# Fitting a nanobody to a partly hydrophobic, partly charged surface

A binder facing a mixed surface must cover nonpolar groups without leaving polar ones buried and unpaired. This site, on an antibiotic biosynthesis monooxygenase family protein from Sphingomonadales, posed that problem by setting aromatic and aliphatic side chains beside charged residues and exposed loop backbone. Every structure and effect described here was computed; none was measured.

Target sequence: MIIRIFRACIKIGLEDEFEEKYRTVSVPFMESCQGMESVSIGRPTQWTPDDYVMVSEWTSLQALQDALGSAWHEAHIPAGMEHLIASCAVEHFERM

Starting nanobody, numbered sequentially rather than by an antibody scheme: EVQLVESGGGLVQAGGSLRLSCVASGITVEKYLLAWYRQPPGNERDWVATIFLEYIDEADSVKGRFTVSRDNAKNTLYLQMNSLEPEDTATYYCWDQQHQIWGQGTLVTVSS

Computed backbone of the complex, before any changes:
Amino acid sequence: MIIRIFRACIKIGLEDEFEEKYRTVSVPFMESCQGMESVSIGRPTQWTPDDYVMVSEWTSLQALQDALGSAWHEAHIPAGMEHLIASCAVEHFERM
Amino acid sequence: EVQLVESGGGLVQAGGSLRLSCVASGITVEKYLLAWYRQPPGNERDWVATIFLEYIDEADSVKGRFTVSRDNAKNTLYLQMNSLEPEDTATYYCWDQQHQIWGQGTLVTVSS
């Protein structure tokens, strides 16, 4: 089982639009992928003030690769959300 | 194999209308996040519109003038472009987010 962690810093003033699209586009997009077991999103806190997060869990690396293609290890920003992102990163871990 | 084939581009006078088509194979347009992008001459590719499930959104520069839609029976994505301006001149591309696949593009030229 693979854990995928996406983190993004949002352009100043665009946070409300991002949060709406995160819930209505990004989450349903991930849920449409075969082999995606769970997805959770988070907003900044006083302890992590700069980033939003998406944590997804995948049945296997193969399922992740089948869903996201050869660039599976990179961020996949849905069409229409690119202008909201100041910076982002993605990391992958094996679930213990 | 997933393929996207655009058509319907051409030369049109400012203020005119065109409808672009993107015929899909290997996916169903009903279930996938699909988008239109455009690349003006000498510029980068810009987002135009997205359709996914019940979600529809258009770039501010085309809002009220362009409408994205789909015909599930024909497995086709459409872009209806009204009130065309010379700044809309570009190659228009269909995009499948899940498979990361572009169509070949269709050229729209808007003359004054």

Initially, the nanobody's F52 and Y55, in its second complementarity-determining region (CDR2), covered a target helix bearing V25, P28 and F29. CDR3 and framework residues met the target's loop from H76 to G80. Each step modified the current lead, which at first was this starting design.

## 1. Positions 52, 55 and 97

With F52W+Y55P+Q97V, the binder was expected to bind far less tightly. No reliable complex emerged. Valine could not reproduce Q97's hydrogen bonds to the backbone of target I77 and A79, though either CDR2 replacement might also have been responsible.

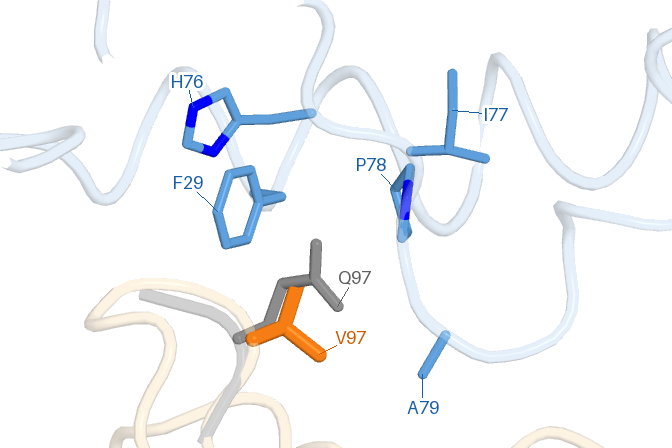
Q97V overlaid on the earlier pose near target F29 and H76–A79, with the old side chain gray, the new orange and the target blue. The close-ups each come from a single predicted structure, whose polar contacts are dashed; the description keeps to bonds found in a majority of the models.

## 2. Positions 52, 97 and 98

Through F52D+Q97M+Q98W, predicted affinity fell sharply. The binding geometry was unresolved. Aspartate would have brought charge to nonpolar target P28 and F29, while both CDR3 replacements removed amides beside F29.

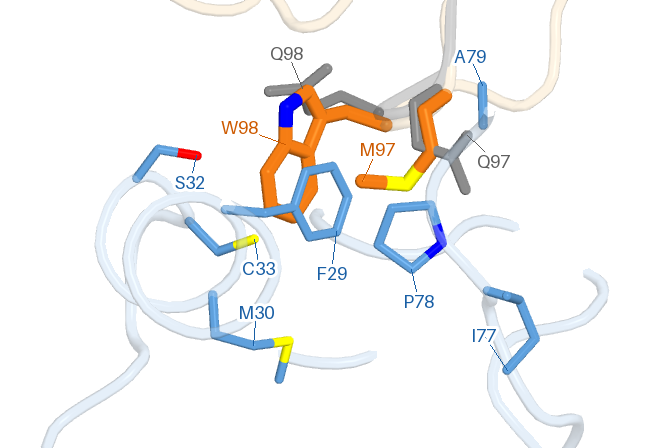
Q97M+Q98W overlaid on the earlier pose near target F29, S32 and P78.

## 3. Positions 56, 97 and 100

After I56S+Q97E+Q100R, the binder was predicted to bind tighter, and it became the current lead. In CDR3, E97 gave up the hydrogen bond to target I77, kept that to A79 and gained one to H76, a plausible partner for a carboxylate. R100 left target H76 to lie against L68 and hydrogen-bond to the A67 backbone. Position 56 made no lasting contact in either form, so CDR3 seemed the likelier source of the gain.

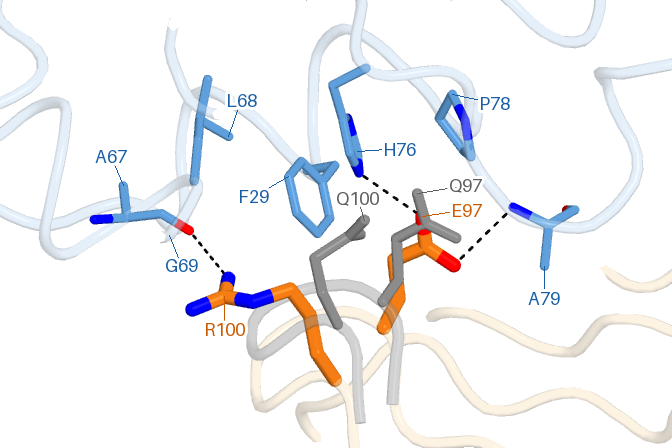
Q97E+Q100R near target A67, L68, H76 and A79.

## 4. Positions 52, 53 and 100

Against the current lead, F52L+L53I+R100Y was predicted to be much worse. Leucine 52 missed target F29, and isoleucine 53 only grazed P28, which L53 had covered. Tyrosine 100 lost arginine's hold on target A67 and L68.

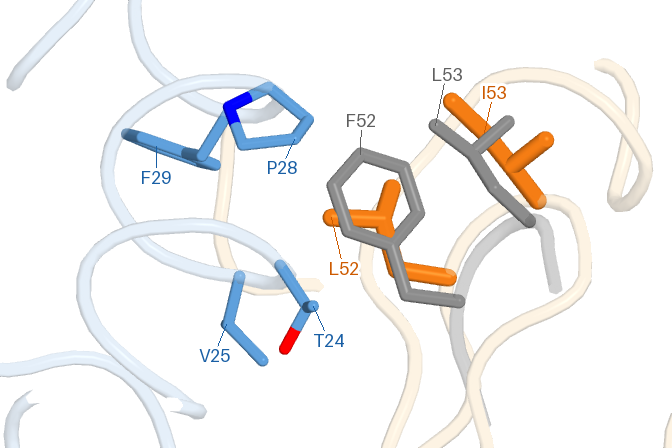
F52L+L53I near target V25, P28 and F29.

## 5. Positions 52, 57 and 97

With F52A+D57S+E97P, much weaker binding was expected. No dependable pose was found. The replacements removed a nonpolar ring, the salt bridge from binder D57 to target K21, and E97's hydrogen-bonding group, any of which could have mattered.

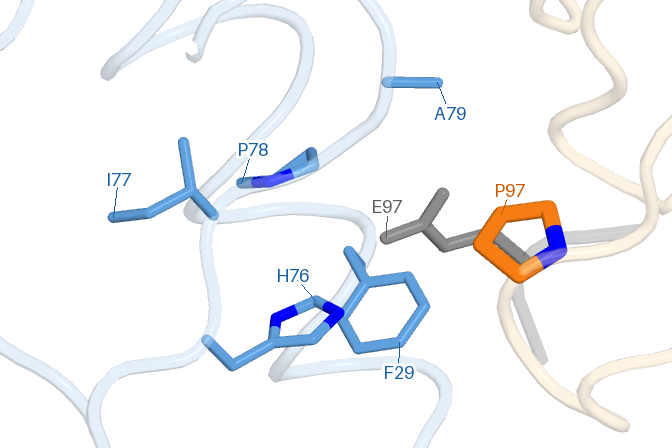
E97P overlaid on the earlier pose near target F29, H76 and A79.

## 6. Positions 33, 52 and 57

The replacements L33I+F52Y+D57W lowered predicted affinity steeply. In CDR1, I33 added target P78 to its contact with F29, and W57 spread over target K21, V25 and G80. However, the salt bridge vanished, Y52 lost target V25 and P28, and binder Y55 lost K21 and V25. New bulk apparently disturbed the existing fit.

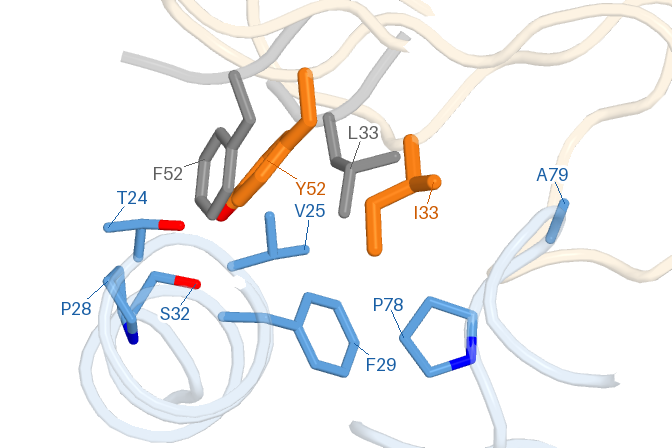
F52Y+L33I near target V25, P28, F29 and P78.

## 7. Positions 52, 97 and 100

After F52Y+E97S+R100T, predicted binding was far looser. The model could not place the binder convincingly. Serine and threonine were probably too short to reach the target groups held by E97 and R100.

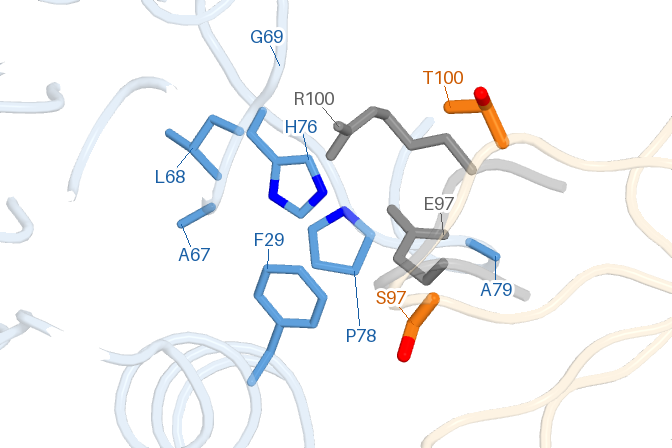
E97S+R100T overlaid on the earlier pose near target A67, H76 and A79.

## 8. Positions 50, 55 and 100

Relative to the current lead, T50E+Y55N+R100A had a far poorer predicted outcome. In CDR2, glutamate lost T50's hydrogen bond to the target A79 backbone, and asparagine merely brushed target T24, whereas Y55 had covered K21 and V25. Alanine 100 made no steady contact.

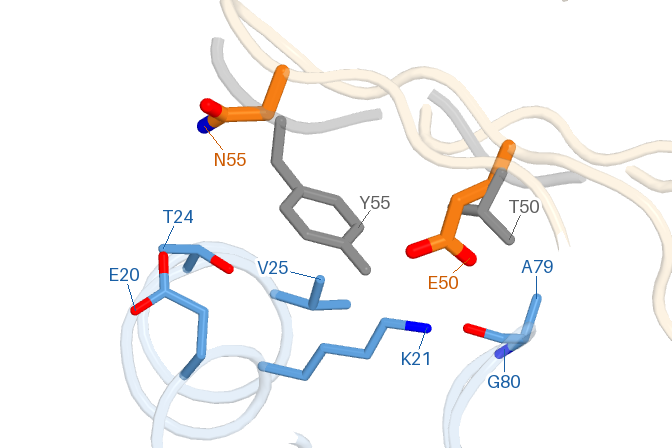
Y55N+T50E near target K21, T24, V25 and A79.

## 9. Positions 52, 53 and 100

With F52L+L53V+R100K, the binder was expected to hold much less tightly. Leucine 52 again missed target F29, and the shorter V53 left P28. Lysine 100 hydrogen-bonded to target H76 instead of A67, so retaining the charge did not retain arginine's contacts.

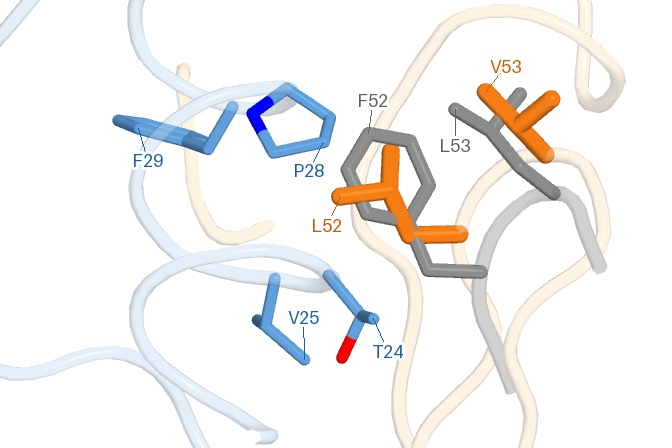
F52L+L53V near target V25, P28 and F29.

## 10. Positions 57, 97 and 100

Through D57E+E97L+R100H, computed affinity dropped greatly. E57 kept the salt bridge to target K21. Leucine 97 touched the same target residues as glutamate but made no hydrogen bonds, suggesting that packing alone was insufficient there. Histidine 100 bonded to target H76, abandoning A67 and L68.

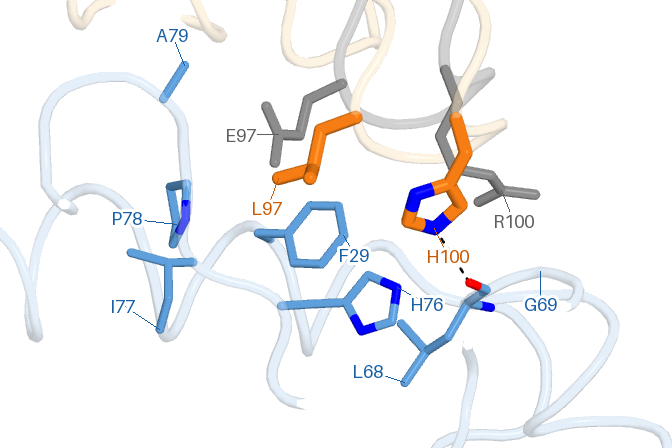
E97L+R100H near target L68, H76 and A79.

## 11. Positions 32, 52 and 99

After Y32H+F52I+H99N, the binder was predicted to bind more tightly, and it became the current lead. Isoleucine 52, unlike its isomer leucine, preserved contact with target V25, P28 and F29. Binder positions 32 and 99 had no persistent contacts before or after. Elsewhere, Y55 gained target E20 and R100 gained G69, hinting at a subtle resettling that could not be assigned to one replacement.

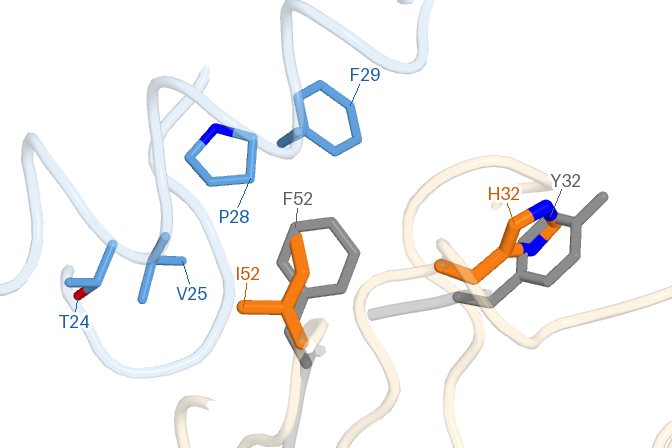
F52I+Y32H with target V25, P28 and F29.

## 12. Positions 35, 95 and 97

Compared with the current lead, A35W+W95A+E97M was predicted to bind far worse. No credible complex formed. Binder A35 and W95 had both skimmed target A79, so exchanging their sizes may have disrupted the nanobody's own packing. Methionine also removed E97's carboxylate.

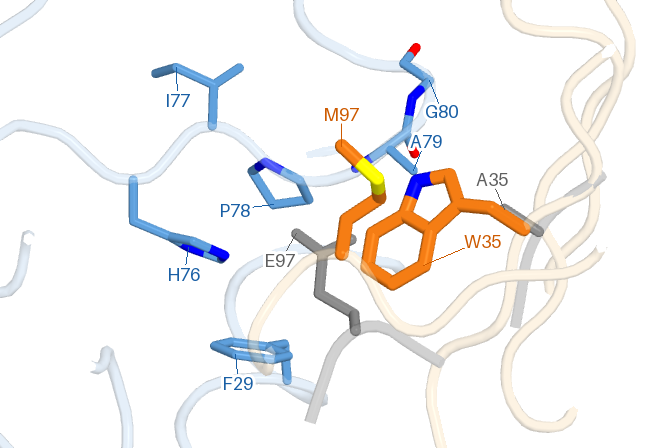
E97M+A35W overlaid on the earlier pose near target H76, A79 and G80.

## 13. Positions 52, 53 and 55

With I52F+L53I+Y55F, the binder was expected to bind about as tightly, and the current lead was retained. Positions 52 and 53 kept their target contacts. Phenylalanine 55 lost target E20 but still covered K21, T24 and V25, suggesting that the ring mattered more than its hydroxyl.

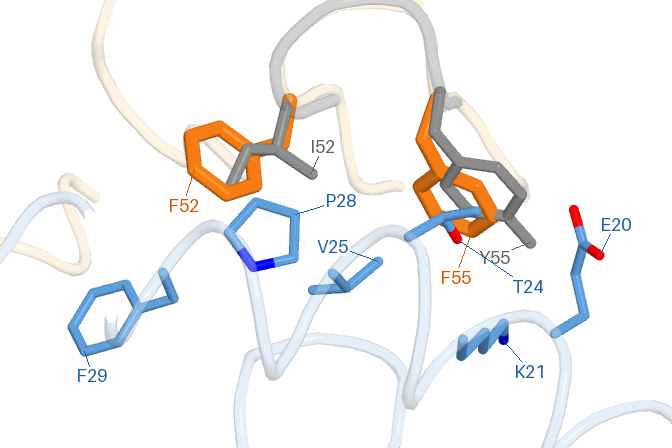
Y55F+I52F near target E20, K21, V25 and F29.

## 14. Positions 55, 97 and 100

The replacements Y55P+E97Q+R100K cut predicted affinity severely. The pose was uncertain. Proline removed the ring covering the target helix and constrained the CDR2 backbone, while CDR3 lost its carboxylate and guanidinium groups.

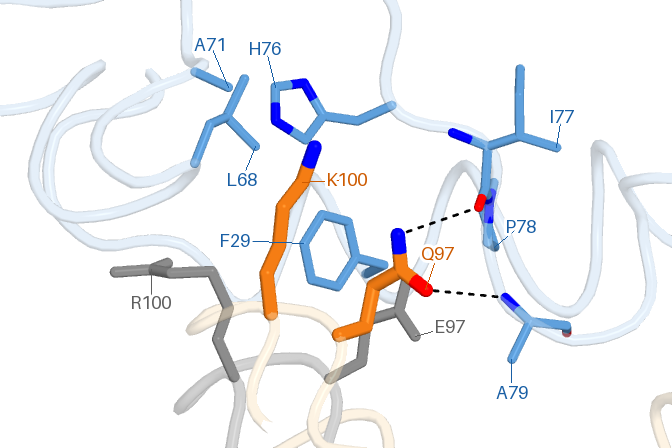
E97Q+R100K near target L68, H76 and A79.

## 15. Positions 52, 53 and 100

After I52F+L53G+R100G, modelled binding was looser. F52 kept isoleucine's contacts, but the glycines released target P28 and A67–G69, and binder Y55 lost E20 and T24. Since F52 had been tolerated in step 13, the missing side chains were the likelier cause.

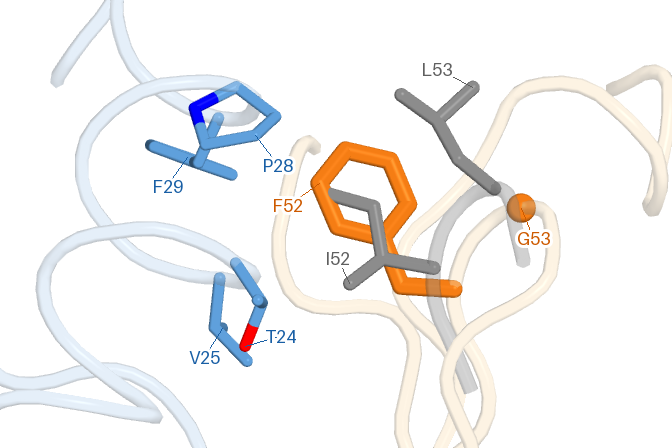
I52F+L53G near target V25, P28 and F29.

## 16. Positions 97, 98 and 100

Against the current lead, E97D+Q98V+R100V was computed to be much worse. Aspartate still bonded to target H76 but, being shorter, lost P78 and A79. Valine 98 stayed on target F29 without glutamine's hydrogen bond to S32, and valine 100 scarcely reached L68.

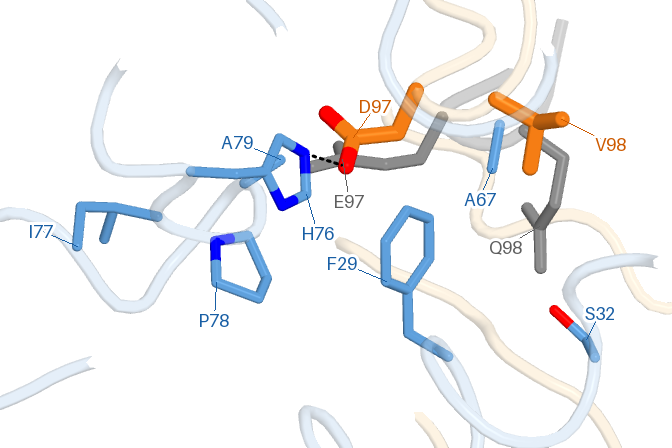
E97D+Q98V near target F29, S32, H76 and A79.

## 17. Positions 31, 52 and 97

With K31N+I52F+E97Q, weaker binding was expected. In CDR1, position 31 lost a marginal contact with target S32, while F52 matched isoleucine's contacts. Glutamine 97 regained the target I77 backbone but lost the hydrogen bond to H76. As in step 3, this suggested a preference for glutamate, although binder L53 and Y55 also lost contacts.

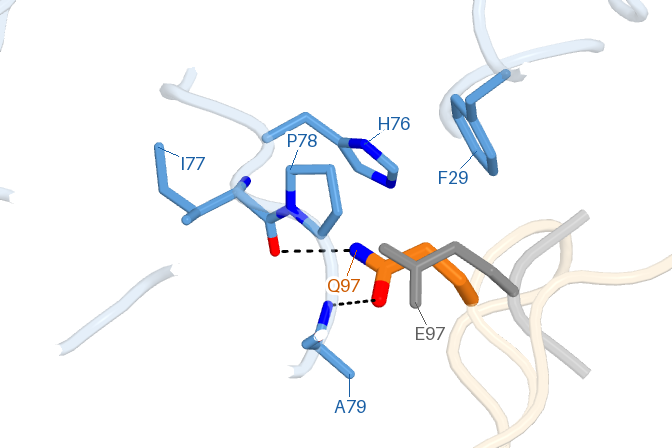
E97Q near target H76, I77 and A79.

## 18. Positions 52, 57 and 97

Through I52F+D57Y+E97K, predicted affinity fell a long way. No trustworthy pose remained. Tyrosine removed the acidic partner of target K21, and lysine reversed the charge beside target H76; either could have been costly.

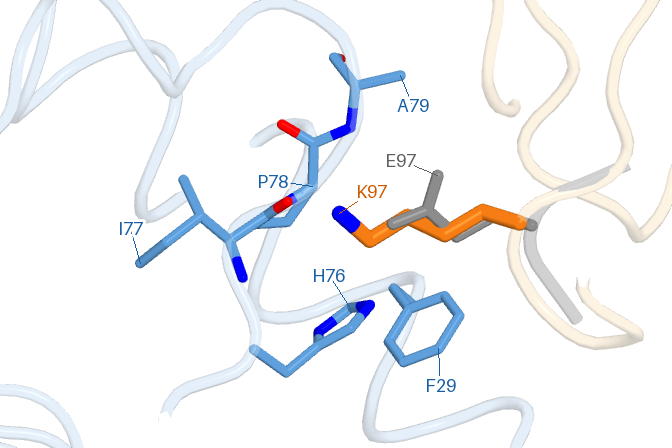
E97K overlaid on the earlier pose near target F29, H76 and A79.

## The resulting design

The best design came from step 11 and carried Y32H+F52I+I56S+Q97E+H99N+Q100R. It was predicted to bind far better than the start, with a confidently modelled interface.

Final sequence: EVQLVESGGGLVQAGGSLRLSCVASGITVEKHLLAWYRQPPGNERDWVATIILEYSDEADSVKGRFTVSRDNAKNTLYLQMNSLEPEDTATYYCWDEQNRIWGQGTLVTVSS

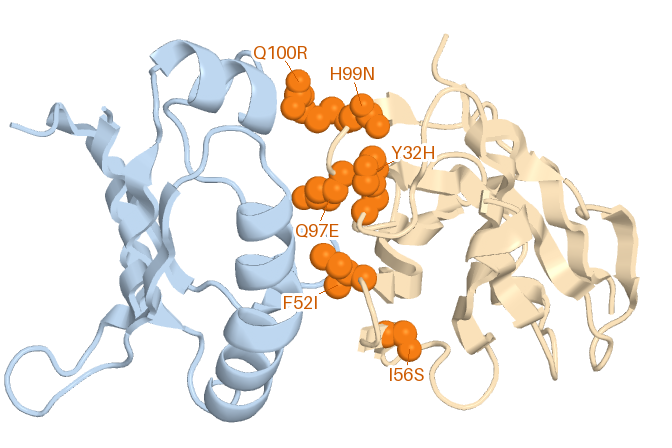
The final complex, with the target pale blue, the binder pale orange and the replaced side chains as orange spheres.

## What the target wants

Because replacements came in groups, these preferences remain inferences. Along the target helix, the predictions favored nonpolar cover for V25, P28 and F29: isoleucine or phenylalanine at binder position 52, leucine or isoleucine at 53, and an aromatic ring at 55. They also favored an acid at binder position 57, paired with target K21 despite the nearby like charge of E17.

Elsewhere, the predictions favored hydrogen-bonding side chains of suitable reach. Binder E97 linked target H76 and A79, Q98 met S32, R100 reached the A67 backbone, and T50 bonded to the A79 backbone. The nanobody's framework residues Y37 and W47, never varied, supported target A79, G80 and E82.

The changes to avoid were those that accompanied predicted losses: leucine or tyrosine at binder position 52, small residues at 53 or 55, removal of the acid at 57, shorter, nonpolar or positive residues at 97, and loss of arginine at 100.